Scientist: How does the starting design, a 72-residue minibinder, sit on its target, 2-amino-4-hydroxy-6-hydroxymethyldihydropteridine pyrophosphokinase from Prevotella?

The target sequence is MKVIITLGSNYNQEENIRKAKERLKELFPNICFSEQKWTEPIGIVSDRFLNCIATFETSYPQAIIERYFKQIETELGDSHENHKNGLVRIDIDLIKYGNKTIRDIIWL

The starting binder is SLSPAEVRRKSREANALKDELVARADATAERTGSASPRRAKRGMLRLLGLIDDPNDKLAALRAFERELRGMQ

Co-folded model of the target and the binder:
């Protein structure tokens, strides 16, 4: 399955993106990352976001890879409460899984 | 729902497959000189720690086996 995800961070942005990339390479060694892009926050009051797009192929089911993404977010110190308060250390969003489009990329 | 005996049988099967694939990943890394198989092995082992259901563990392990074949 071809997979497209986004990474985003508005706090300690470069370091948190770097850490997330390293964790993603562990399960998805063929992953490719786009150039990083700074954007203004949408719908919240915060510092700027650093974003990138990642693509990879996987044999893992969608639900399994989403558990892995959630674990990375938790390991890097994100929580539901932090996101409610506008603090995003790391956000990993599933955009496309095979032919299924899950989300649109809002910062393009 | 699995019976207790089925859970034990499936868990033994998952552990056996895990041990085989760990060894296969290490052998692939030695043969290719690439860090990718051991990196993927580490990711797979972390993923297995998040799964309680032995059928889901087996599905994840079979997916990892396919990933390793792509690293040949």
């Amino acid at each position: 399955m071809k997979v497209i995800i986004t990474l985003g961070s508005n706090y300690n942005q470069e370091e948190n993106i770097r850490k997330a990339k390293e964790r993603l390479k562990e399960l998805f060694p063929n992953i490719c990352f786009s150039e990083q892009k700074w954007t203004e926050p949408i719908g919240i009051v915060s510092d700027r976001f650093l974003n990138c797009i990642a693509t990879f192929e996987t044999s893992y089911p969608q639900a399994i890879i989403e558990r892995y993404f959630k674990q990375i977010e938790t390991e890097l110190g994100d929580s539901h409460e932090n996101h409610k308060n506008g603090l995003v250390r790391i956000d990993i969003d599933l955009i496309k899984y095979g032919n299924k489009t899950i989300r649109d990329i809002i910062w393009l | 729902s699995l019976s207790p005996a089925e859970v034990r049988r499936k868990s033994r099967e998952a552990n056996a497959l895990k041990d085989e694939l760990v060894a296969r990943a290490d052998a692939t890394a030695e043969r290719t000189g690439s860090a990718s198989p051991r990196r993927a092995k580490r990711g797979m082992l972390r993923l297995l720690g998040l799964i309680d259901d032995p059928n889901d563990k087996l599905a994840a392990l079979r997916a990892f086996e396919r990933e390793l074949r792509g690293m040949q």

Colleague: Its second and third helices lie across a patch of target helices and loops. On helix 2, binder L47 nestles among target L27, Y60, I64 and Y68, and binder R46 forms a salt bridge with target E26. On helix 3, binder R66 and E67 hydrogen-bond to the target loop at S59. These structures and every shift in binding are computed predictions, unconfirmed by experiment.

Scientist: What does L47F do in binder helix 2?

Colleague: It scores below the start. Leucine fits against target L27, Y60, I64 and Y68, whereas the phenylalanine variant cannot be placed reliably. A rigid ring may suit that hydrophobic patch less well.

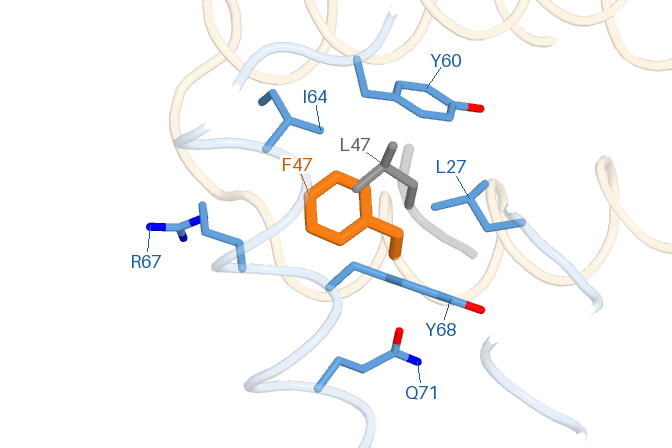
L47F is shown near target L27, Y60, I64 and Y68, with the old side chain gray, the new one orange and target residues blue. Here and below, any dashes link polar atoms that lie close in one sampled model; the text follows the consensus of the predictions, so the two can differ.

Scientist: And E67T, on helix 3?

Colleague: It is predicted to bind more weakly. Glutamate lies against target T58 and S59 and hydrogen-bonds to S59, including its backbone. Threonine may be too short to do that, though its pose is uncertain.

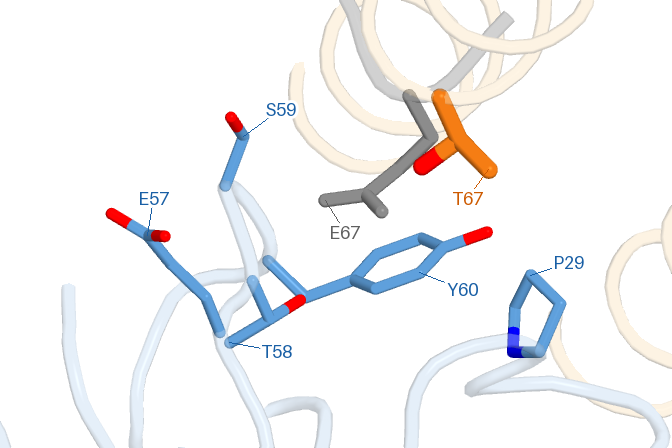
E67T is shown with target T58, S59 and Y60.

Scientist: How about L50A, on helix 2?

Colleague: The modelled interface improves, and this becomes the working design. Alanine touches target Q71 as leucine did, and binder R46 gains a backbone hydrogen bond to Q71. Binder R39 leaves target K25, while binder A40 and M71 leave target P29. The smaller side chain may let the helix settle toward Q71.

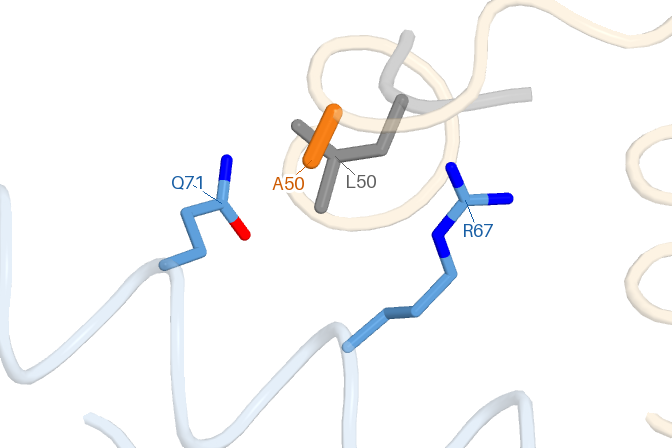
L50A is shown beside target R67 and Q71.

Scientist: With A50 in place, what comes of R46T?

Colleague: The modelled interaction gets weaker. Arginine bridges to target E26 and makes the backbone hydrogen bond to Q71, despite lying against the like-charged target R23. Threonine trades all that for contact with target Y68, which apparently does not compensate.

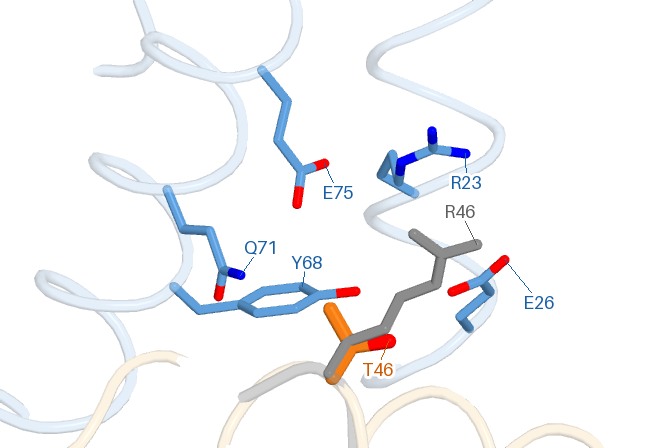
R46T is shown among target R23, E26, Y68 and Q71.

Scientist: What about S36V, earlier in that helix?

Colleague: It scores far above the working design and is carried forward. Serine has no lasting contact with the target, while valine rests on target P29. A small hydrophobic side chain plausibly suits the nonpolar ring of that loop proline.

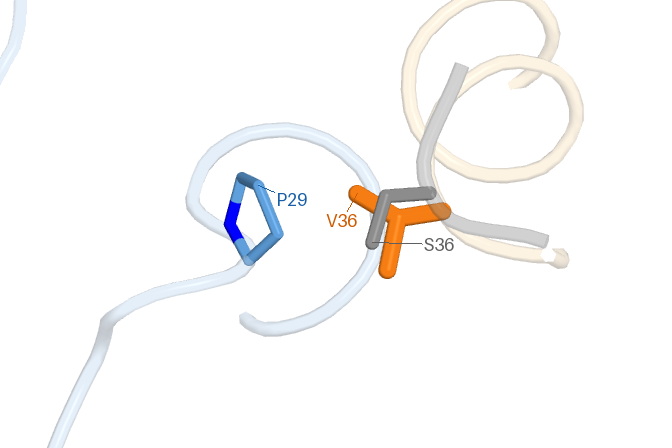
S36V is shown next to target P29.

Scientist: What happens when M44F is added to S36V/L50A?

Colleague: The modelled interface deteriorates. Methionine, on helix 2, only grazes target L27 and Y60. Phenylalanine presses on Y60, as binder F64 and E67 now do, and binder A60 meets target I64. However, binder L47 loses Y60 and binder A50 loses target Q71, so the ring may displace more useful packing.

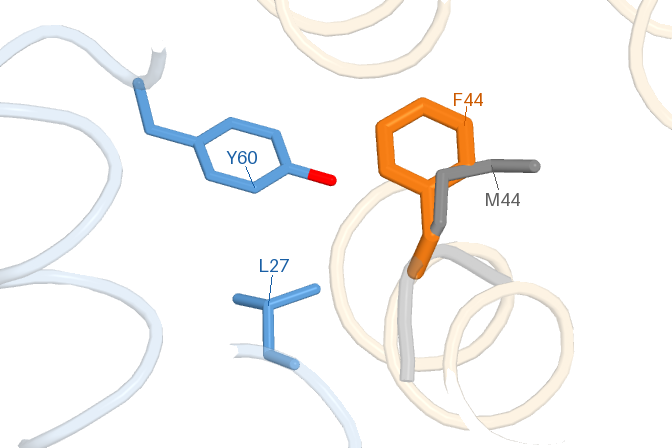
M44F is shown with target L27 and Y60.

Scientist: And L47K?

Colleague: It is predicted to bind far more weakly. Leucine sits against target Y60, I64 and Y68 in the working design, and no dependable pose emerges with lysine. Burying a charge there is probably costly. Together with L47F, this suggests that both shape and hydrophobicity matter.

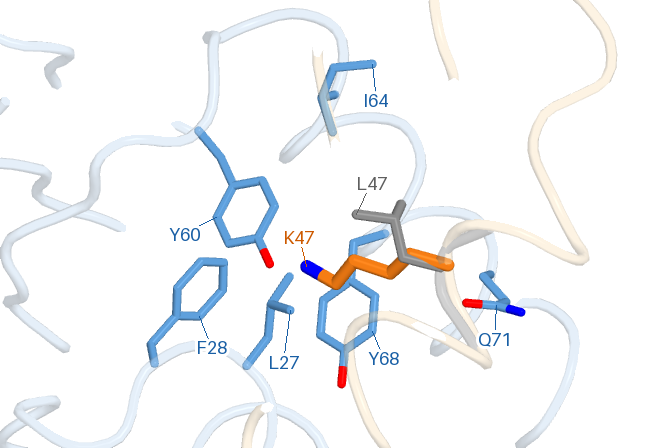
L47K is laid onto the earlier design's pose, near target Y60, I64 and Y68.

Scientist: How does F64W fare, on helix 3?

Colleague: It scores far below the working design. Phenylalanine just brushes target Y60, and tryptophan makes fuller contact. Binder R42 gains a salt bridge to target E26, and binder M44 reaches Y60. But binder L47 shifts from target Y60 and I64 toward R67, and binder A50 leaves target Q71. As with M44F, added bulk seems to disturb the central packing.

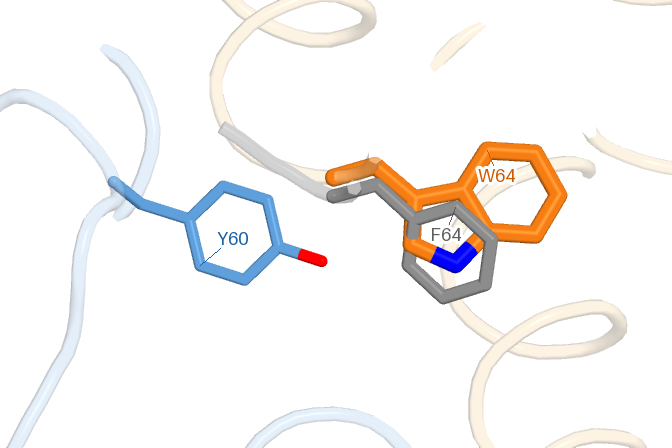
F64W is shown beside target Y60.

Scientist: What does I51L do, in the loop after helix 2?

Colleague: It is predicted to bind more tightly, so the working design becomes S36V/L50A/I51L. Isoleucine scarcely reaches target I64 and R67, whereas leucine lies against both, and binder D56 also meets I64. Branching farther from the backbone may bring more nonpolar surface within reach.

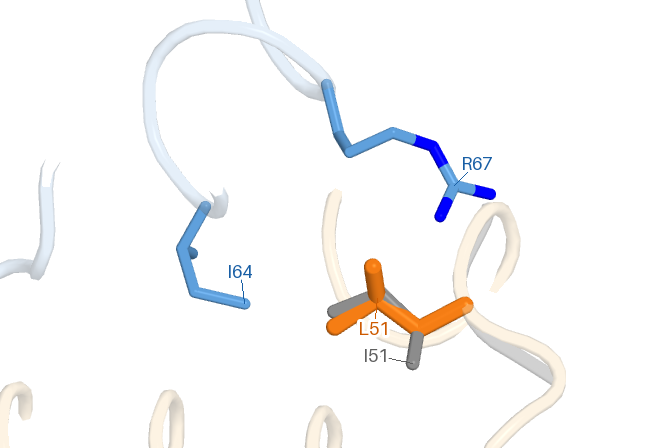
I51L is shown with target I64 and R67.

Scientist: What about E67V in that design?

Colleague: The modelled interaction gets much weaker. The glutamate's hydrogen bonds and packing with target S59 disappear, leaving a glancing contact with target Y60. Valine's side chain has no polar group to replace those bonds.

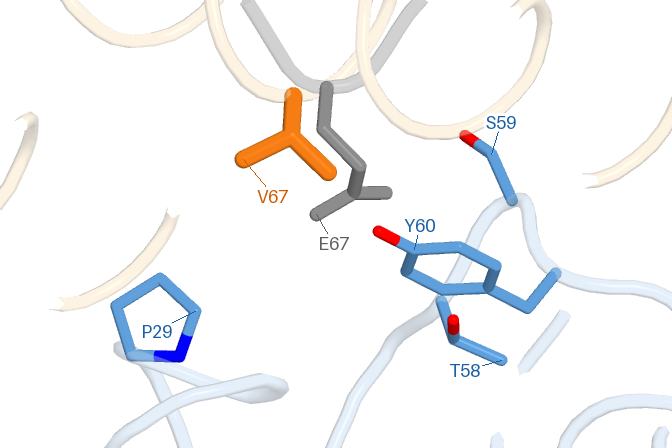
E67V is shown near target S59 and Y60.

Scientist: And E67Y?

Colleague: It scores far below the working design. Tyrosine rests on target P29, and binder A60 gains contact with target Y60, but position 67 no longer bonds to S59. Length and a hydroxyl seem insufficient without the geometry to engage that serine.

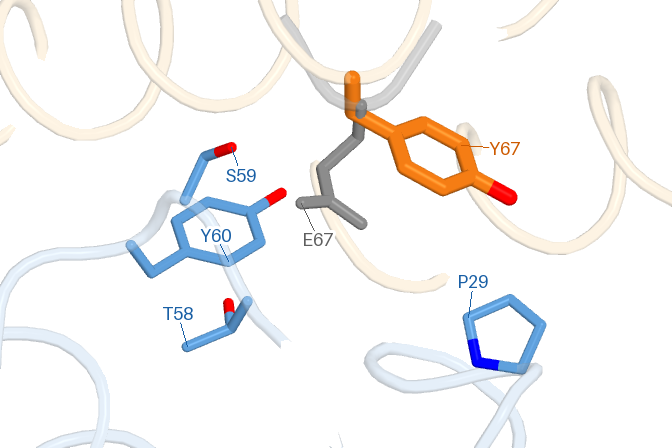
E67Y is shown with target P29, S59 and Y60.

Scientist: What follows from A60E, also on helix 3?

Colleague: The modelled interface deteriorates sharply. Alanine lightly touches target Y60 and I64, and the glutamate variant has no trustworthy placement. A larger, charged group is probably hard to accommodate against that nonpolar surface.

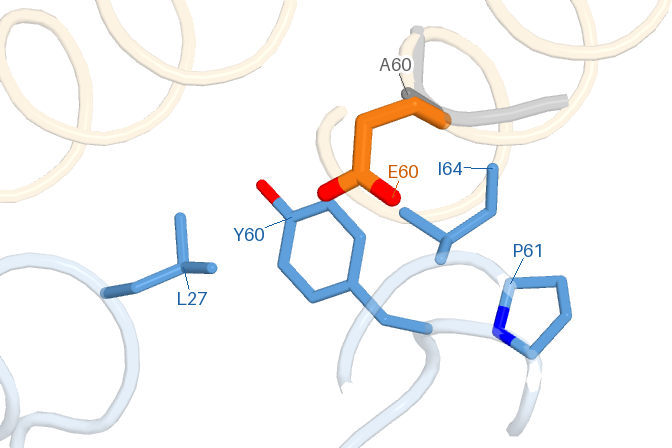
A60E is laid onto the earlier design's pose, near target Y60, P61 and I64.

Scientist: How about E65R?

Colleague: Predicted binding is about the same, and the mutation is not kept. Neither side chain at this helix 3 position steadily engages the target. A salt bridge appears between binder D56 and target R67, without evident benefit.

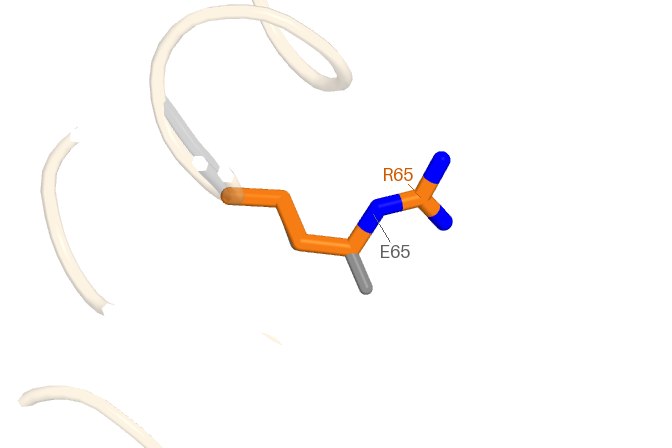
E65R is shown with no target residue close enough to draw.

Scientist: And A59L?

Colleague: It scores about level with the working design, so alanine stays. Neither residue holds a contact with the target from this spot on helix 3, so the added hydrophobic surface presumably has nothing to cover.

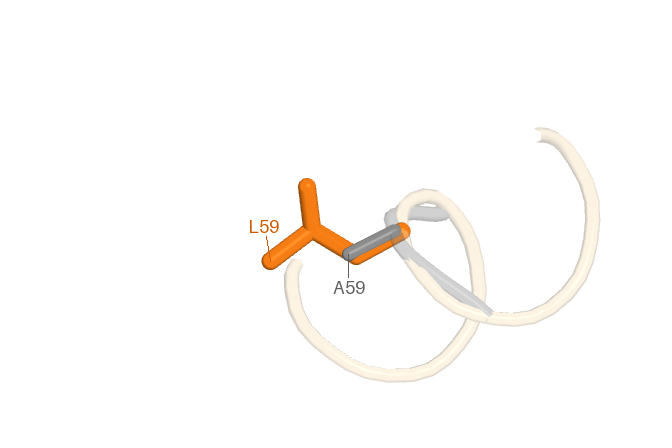
A59L is shown with no target residue within drawing distance.

Scientist: What does F64E do?

Colleague: It is predicted to bind much more weakly. Glutamate replaces a faint contact with target Y60 by a hydrogen bond, and binder D56 bridges to target R67. Those gains do not explain the result. Since tryptophan also fares badly, phenylalanine may have the size and hydrophobicity to support the binder's own packing.

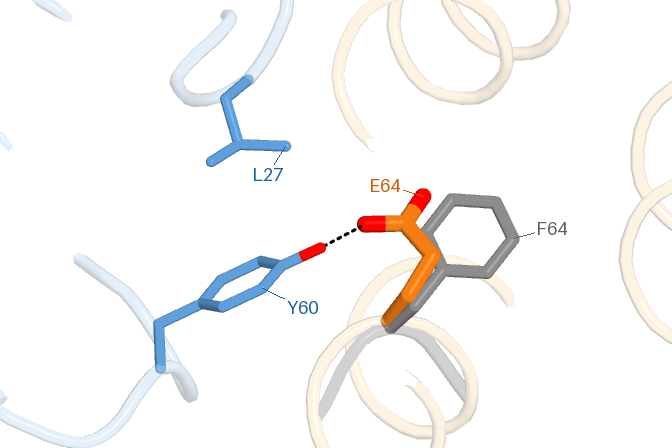
F64E is shown with target L27 and Y60.

Scientist: Back on helix 2, what about R46D?

Colleague: The modelled interaction gets weaker. Aspartate keeps the backbone hydrogen bond to target Q71 and forms a salt bridge with target R23, but faces a like charge in target E26. Both this mutation and R46T give up the bridge to E26, which suggests that E26 is the more valuable partner.

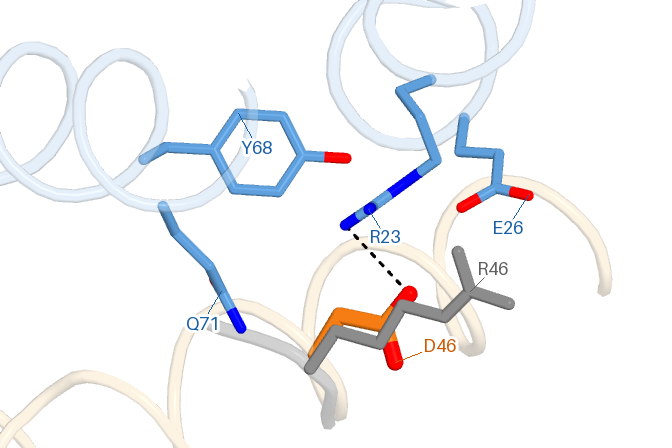
R46D is shown among target R23, E26 and Q71.

Scientist: And E67S?

Colleague: It scores far below the working design. Serine only skims target S59, without the glutamate's hydrogen bonds. Taken with threonine, valine and tyrosine, this implies that the position needs both glutamate's reach and its carboxylate.

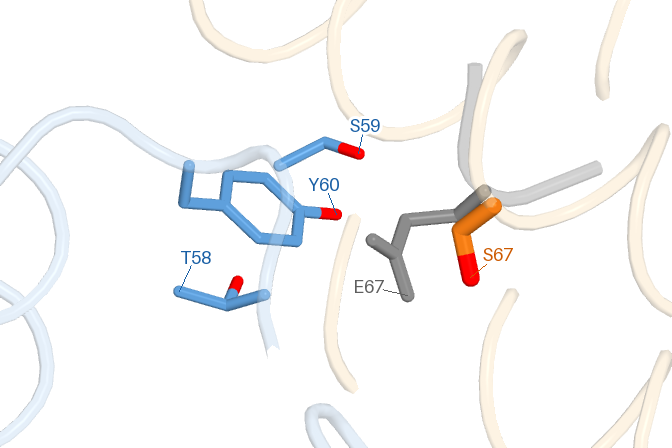
E67S is shown beside target T58, S59 and Y60.

Scientist: Which design comes out best overall?

Colleague: S36V/L50A/I51L, which scores far above the start and has a confidently predicted interface.

Its sequence is SLSPAEVRRKSREANALKDELVARADATAERTGSAVPRRAKRGMLRLLGALDDPNDKLAALRAFERELRGMQ

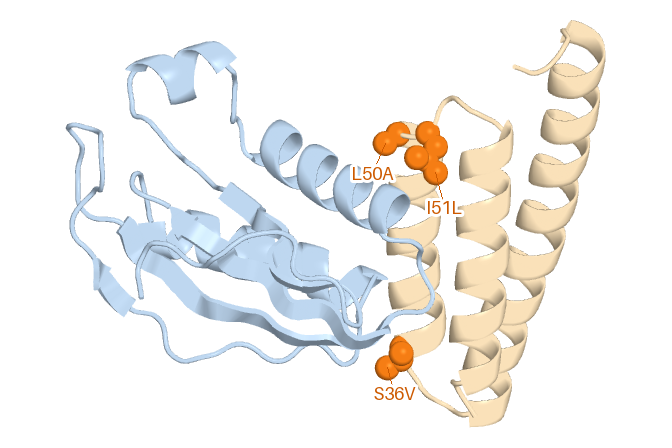
The whole final complex is shown with the target pale blue, the binder pale orange and the side chains of S36V/L50A/I51L as orange spheres.

Scientist: So what does this target want from a binder?

Colleague: The predictions favor a closely fitted aliphatic center. Binder L47 covers target Y60, I64 and Y68, binder L51 reaches target I64 and R67, and a small A50 sits against target Q71 with a backbone hydrogen bond to target R67. Farther out, they favor a compact hydrophobic residue, binder V36, on target P29.

They also favor long polar side chains around that center: binder R46 paired with target E26, and binder E67 bonded to target S59. Binder A63 and R66 share that loop contact, though no variant tests them.

What they disfavor is charge at binder positions 47, 60 and 64, a phenylalanine at 44 or 47, a larger ring at 64, and replacement of R46 or E67. Extra contact with target Y60 does not appear worth having when it displaces binder L47.